# Mutations of a minibinder against a RelE/ParE family toxin

Target, a type II toxin-antitoxin system RelE/ParE family toxin from Bacteroidota: MSYPIFWSDEAIRNLETILSYLSTKWTEKEASSFKARLAEQLSIISKFPTVFPVSPSVPRLRKAVLTKQTIIFYEFRDQHIYIAYLFESRQNPDKVS

Starting binder, 81 residues: MKKEEVVKFLEEMKKQFPEEAKIIDEMIKALKDKELLEGLYNMYKEGKEQGMSDEEILKFFKILFKSYLFEQELEKGLFKN

The two are predicted to dock like this:
């Protein structure tokens, strides 16, 4: 059984920013790999929404590590999955030049 | 019991899909991690209850294990890599 996934406005913005970063600073291949990995992770979240542990720091949310740089934070509630935000370490404000 | 059940499944999958032997052996070694073992066991039981094929369950095992491996690298960097 698969549960429906809904994205917060913040999570949508996080995803758009990550994809833009990957396509401009790296390659289209890296952006495509990220999308494929995301699709895999969403499939497991949709079918097994409780498989990832609750985050100790934000106990309402579950933490699903996507890559070395990206973590999905989501909630499973009332048979619905809500993607709250994506954390991405590569985009921390490192504006030194 | 939980570990033995997961190991039994993974050994069966290694026989059926010998090209997967390397990642299956890595998963078996990692079962000393209690959280990973619990996740794989629960996925196995729920997958069987839903009528999933063994091949489909193995596919999800690999997806979860990939997340586990990235989490191990993340813990080394403490979110600062």
């Amino acid at each position: 059984m698969s549960y429906p996934i809904f994205w917060s406005d913040e999570a949508i913005r996080n995803l758009e920013t990550i994809l833009s970063y990957l396509s401009t600073k790296w390659t289209e291949k890296e952006a495509s790999s990220f999308k494929a990995r995301l699709a895999e992770q969403l499939s497991i979240i949709s079918k097994f929404p409780t498989v990832f542990p609750v985050s100790p720091s934000v106990p309402r949310l579950r933490k699903a590590v996507l890559t070395k740089q990206t973590i999905i934070f989501y909630e499973f509630r009332d048979q619905h999955i809500y993607i709250a935000y994506l954390f991405e370490s590569r985009q921390n404000p490192d504006k030194v030049s | 019991m939980k570990k033995e059940e997961v190991v039994k499944f993974l050994e069966e999958m290694k026989k059926q899909f010998p090209e997967e032997a390397k990642i299956i052996d890595e998963m078996i070694k990692a079962l000393k991690d209690k959280e990973l073992l619990e996740g794989l066991y629960n996925m196995y039981k729920e997958g069987k209850e839903q009528g999933m094929s063994d091949e489909e369950i193995l596919k999800f095992f690999k997806i979860l294990f990939k997340s586990y491996l990235f989490e191990q690298e993340l813990e080394k960097g403490l979110f600062k890599n």

The site on the target combined a helix (R37 to K47), a hydrophobic loop (F48, V51, F52) and a stretch of strands and loop (K63 to I71). The binder met it mainly through helix 4, supported by helix 3. All structures and effects on binding described here were computed, and none was measured experimentally.

Each design was made from, and compared with, the best design so far. Mutations refer to the binder.

## F60K

F60K was predicted to bind much worse. In helix 4, F60 had rested against target S43, I44, K47 and F48; with lysine, the binder could not be placed reliably. A positive charge probably suited neither this largely nonpolar patch nor the neighbouring target K47.

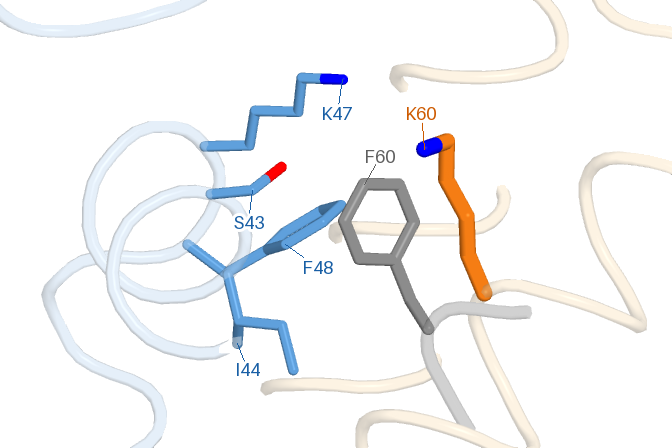
F60K beside target S43, I44, K47 and F48, with the old side chain gray, the new one orange and target residues blue. These views use one predicted model apiece and draw its polar contacts as dashes; the description keeps to bonds found in a majority of the models.

## I63T

With I63T, the modelled interface deteriorated. Threonine kept this helix 4 position's contacts with target E40 and I44, but binder S67 lost target F52. The smaller, more polar side chain may have covered I44 less well.

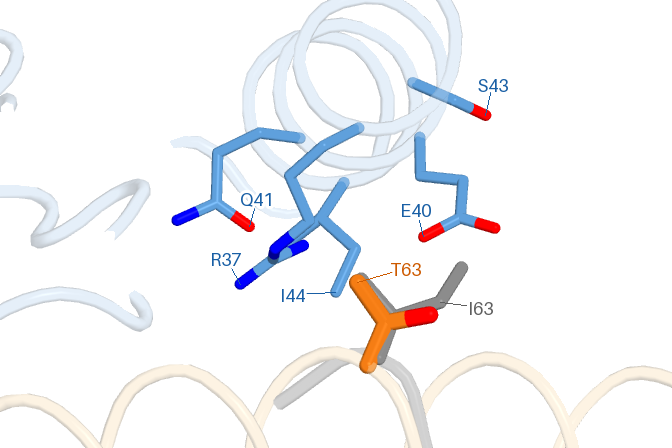
I63T near target E40 and I44.

## F60R

F60R was expected to hurt severely. The phenyl ring's packing around target I44 and F48 gave way to an uncertain binding arrangement. Like lysine, arginine presumably brought charge where a hydrophobic surface was needed.

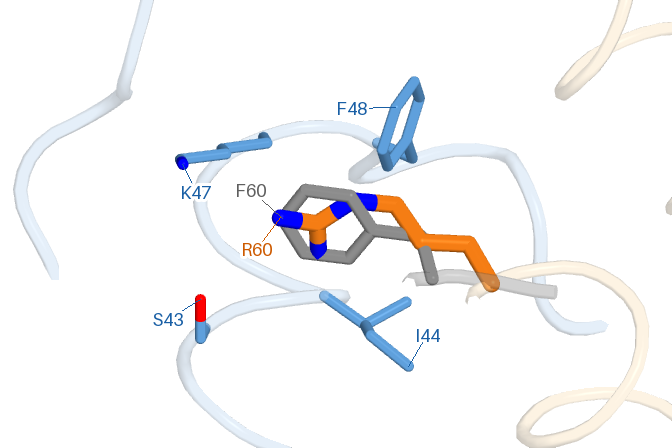
F60R with target S43, I44, K47 and F48.

## F70A

The modelled interface improved greatly with F70A, which was carried forward. F70, in helix 4, had touched target L66, T67 and K68, whereas alanine touched only T67. Binder L74 now reached target K68, and binder K66 no longer sat close to the like charge of target R37. Removing the ring may have let the helix settle more comfortably.

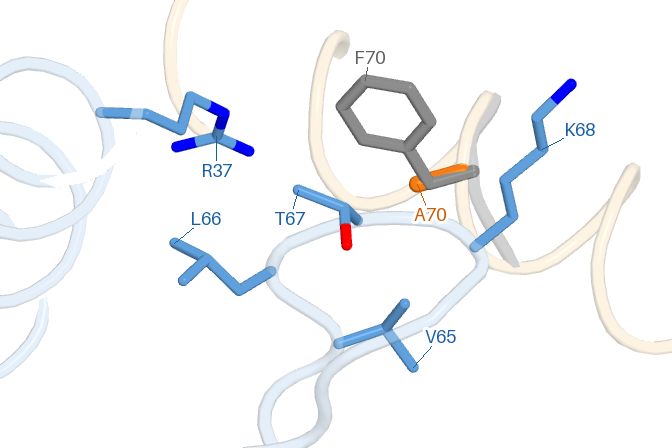
F70A beside target L66, T67 and K68.

## F60M

F60M was predicted to bind worse. Methionine retained target I44 but gave up S43, K47 and F48. Binder M52 also lost target K47, and binder L64 lost target I44. Hydrophobicity alone seemed insufficient here without the ring's broad face.

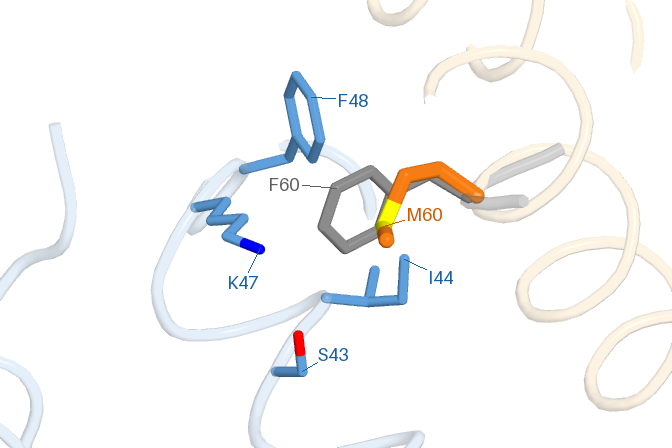
F60M among target S43, I44, K47 and F48.

## E73I

E73I made the modelled interface deteriorate sharply. Isoleucine still touched target K68 from helix 4, but binder L74 no longer did. Glutamate's negative charge probably complemented that lysine, although their initial salt bridge was not evident after F70A.

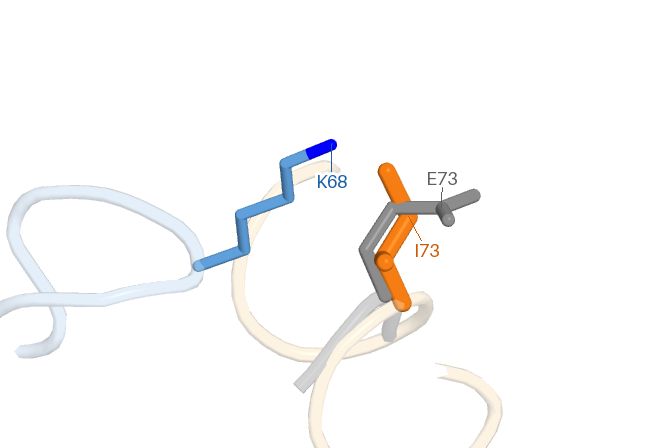
E73I next to target K68.

## I63K, E73L and K80E

This design was predicted to bind far worse. Binder I63 had contacted target E40 and I44, binder E73 had contacted target K68, and binder K80 lay in a loop without a stable partner. Afterwards, no dependable arrangement emerged. Charge beside I44 and lost acidity beside K68 were both plausible, inseparable causes.

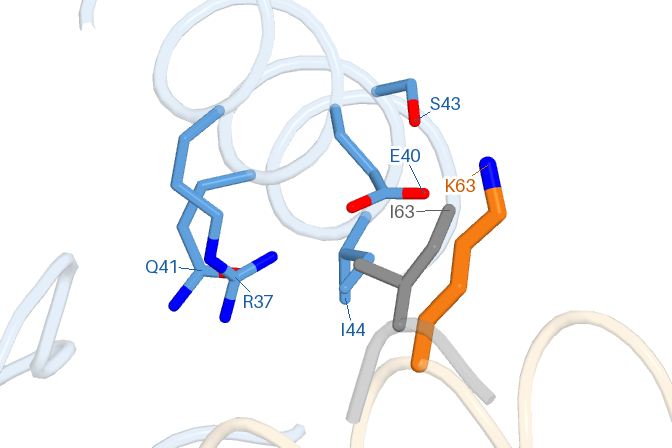
I63K near target E40 and I44.

## E46D, L64M and K66Y

Together, these mutations were expected to hurt considerably. Aspartate in helix 3 kept target F48. In helix 4, methionine held target V51 and F52 but lost I44, while tyrosine only grazed target R37 and forfeited lysine's salt bridge to target E40. Binder S67 also lost target F52. Thinner packing and the missing charge pair may both have contributed.

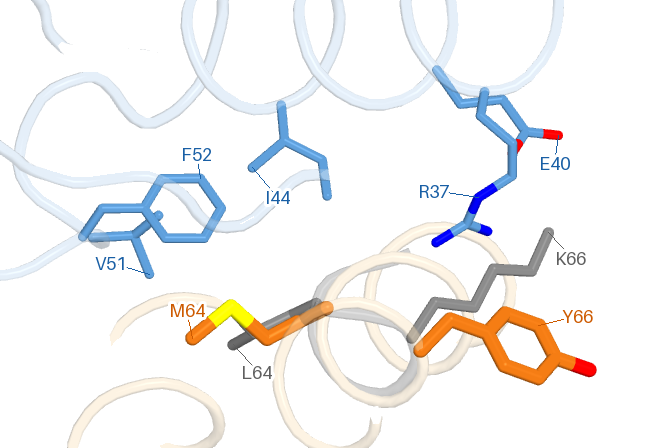
L64M and K66Y with target R37, E40, I44, V51 and F52.

## I63L, E73L and K80E

The modelled interface deteriorated markedly with this combination. The leucines preserved contacts with target E40, I44 and K68, and binder position 80 stayed unengaged. However, binder M43 and L64 both lost target I44, and binder K66 again approached the positive charge of target R37. The result was consistent with a preference for glutamate at binder position 73, without isolating it.

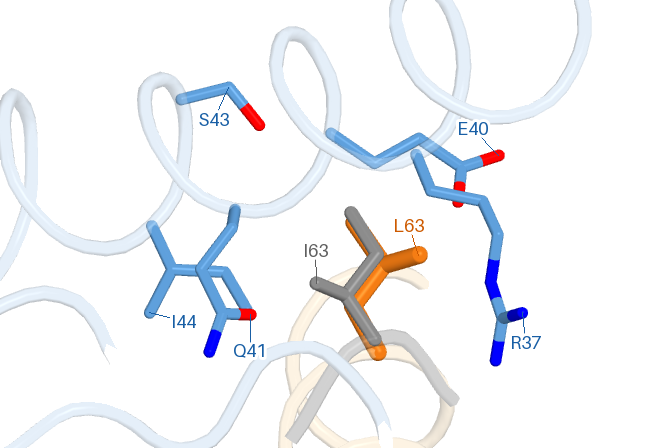
I63L near target E40 and I44.

## Q50M

Q50M left predicted binding essentially unchanged and was not kept. This helix 3 position exchanged a hydrogen bond to the backbone of target M1 for packing against target F48, apparently an even trade.

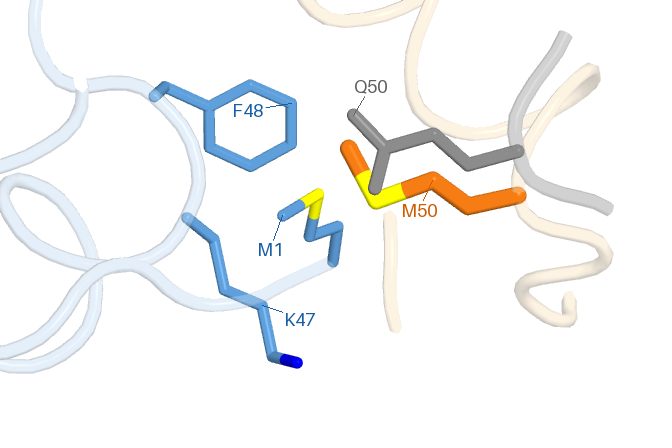
Q50M with target M1, K47 and F48.

## L64F

L64F was predicted to bind better and joined F70A in the best design so far. Phenylalanine touched the same target residues as leucine, I44, V51 and F52, while binder M43 gained target V51. The larger ring probably filled this hydrophobic patch more completely.

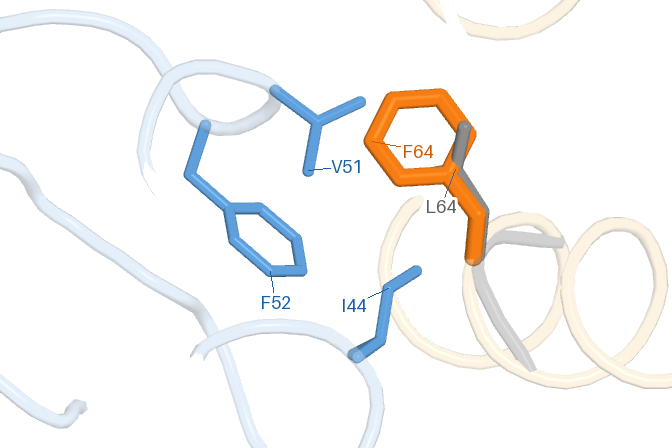
L64F against target I44, V51 and F52.

## S67Y

S67Y was expected to hurt substantially. Serine, in helix 4, had touched target F52 and hydrogen-bonded to target Q41 and the V65 backbone. Tyrosine instead lay against target R37, E40, Q41 and L66, bonding to E40 and the R37 backbone. Binder M43, K66 and A70 lost target I44, R37 and T67, respectively. The new contacts apparently could not offset the lost serine bonds and disturbed neighbours.

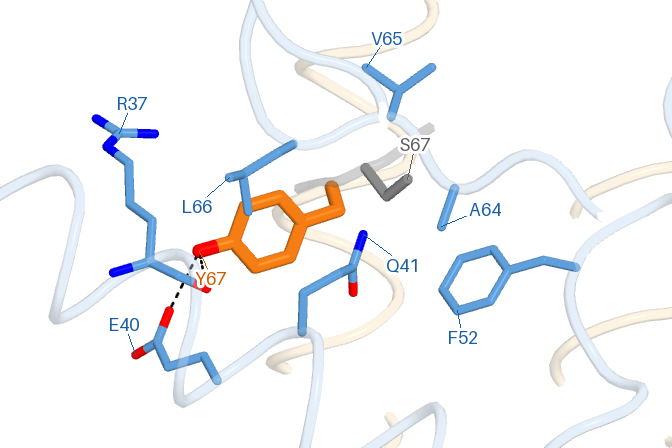
S67Y among target R37, E40, Q41, F52, V65 and L66.

## L78Y

With L78Y, the modelled interface stayed about the same, and leucine was retained. Neither side chain at this helix 4 position engaged the target consistently, which probably explained the indifference.

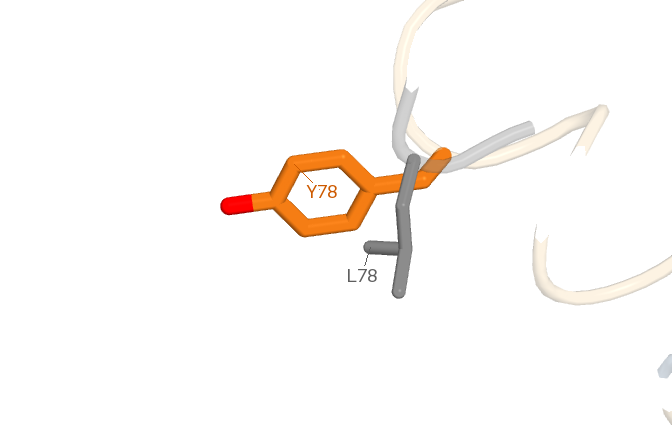
L78Y, with no target residue close enough to be drawn.

## E46K, F64L and E71R

This set was predicted to bind worse. Lysine kept target F48 and added a hydrogen bond to target T50, arginine in helix 4 kept target V65, and binder E35 gained target P53. However, the restored leucine missed target I44, and binder F60 lost target S43. Undoing L64F was a likely contributor, though the charge reversals may also have mattered.

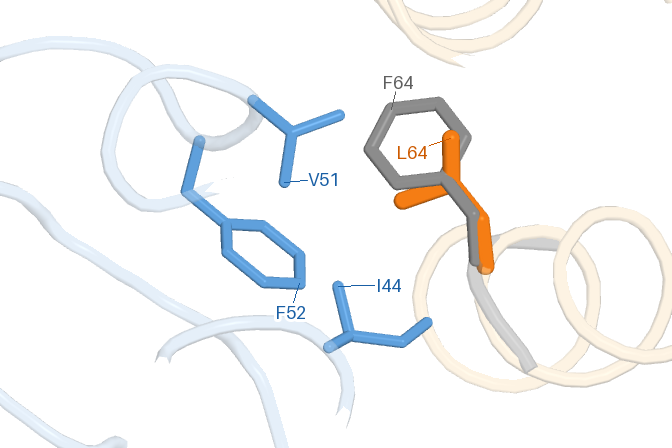
F64L beside target I44, V51 and F52.

## M43I, L74M and E75Y

These mutations were expected to help, and all were carried forward. Isoleucine in helix 3 kept target F48 and V51 but relinquished I44. In helix 4, methionine added target Q69 to leucine's contacts with target K68 and I71. Tyrosine hydrogen-bonded to target K63, where glutamate had had no regular partner. A broader hold on the strands may have explained the gain, but no single mutation could be credited.

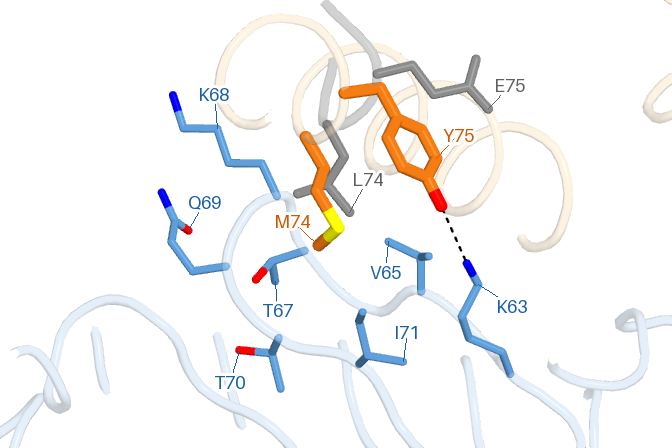
L74M and E75Y with target K63, K68, Q69 and I71.

## Q50F, E56L and E71F

Predicted binding was much worse with these mutations. Binder position 50 traded a marginal contact with target M1 for one with K47. Position 56, in helix 4, lost its faint contact with target K47, and position 71 stayed on target V65. These small shifts did not explain so large a decline.

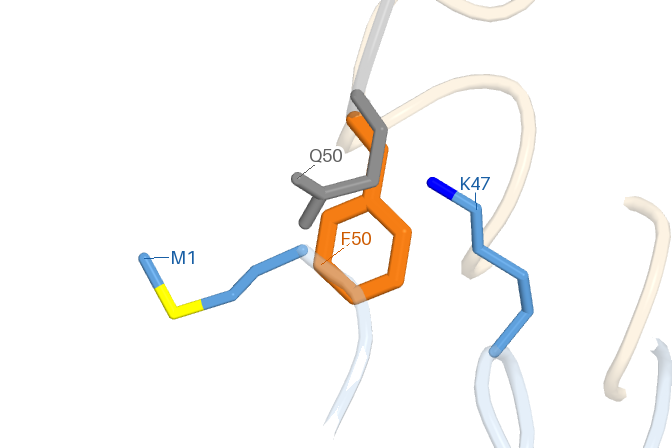
Q50F near target M1 and K47.

## S67W

The modelled interface deteriorated strongly with S67W. Tryptophan lay against target F52, P53, A64 and V65, and binder M74 gained target V65, but serine's hydrogen bonds to target Q41 and the V65 backbone disappeared. As with tyrosine, a bulky ring seemed a poor substitute for a small, well-placed hydroxyl.

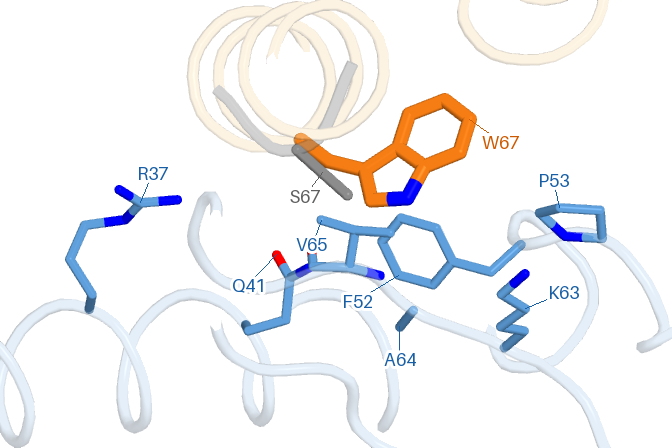
S67W among target Q41, F52, P53, A64 and V65.

## The final design

The best design overall carried M43I, L64F, F70A, L74M and E75Y. It was predicted to bind far better than the starting binder, with a confidently modelled interface.

Final sequence: MKKEEVVKFLEEMKKQFPEEAKIIDEMIKALKDKELLEGLYNIYKEGKEQGMSDEEILKFFKIFFKSYLAEQEMYKGLFKN

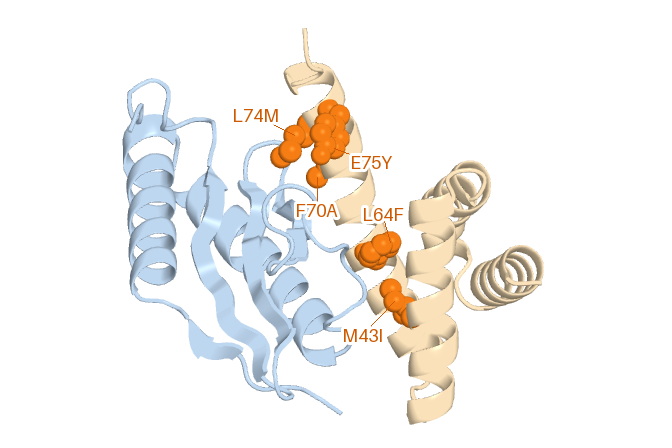
The final complex, with the target pale blue, the binder pale orange and side chains that differ from the start as orange spheres.

## What the target wants from a binder

The predictions favored phenylalanines at binder positions 60 and 64, covering target I44, F48, V51 and F52, with isoleucine at 63 alongside. Further along helix 4, they favored small residues: serine at 67, bonding to target Q41 and the V65 backbone, and alanine at 70, against target T67.

The preferred designs also kept binder E73 beside target K68 and binder K66 paired with target E40, although K66 was never changed alone. Binder I43, M74 and Y75 were favored as a group, with the latter pair extending the hold on the target's strands.

The predictions argued against positive charge or methionine at binder position 60, threonine at 63, aromatic bulk at 67 or 70, and aliphatic replacements for E73. Side-chain size and charge appeared to matter more than simply touching additional target residues.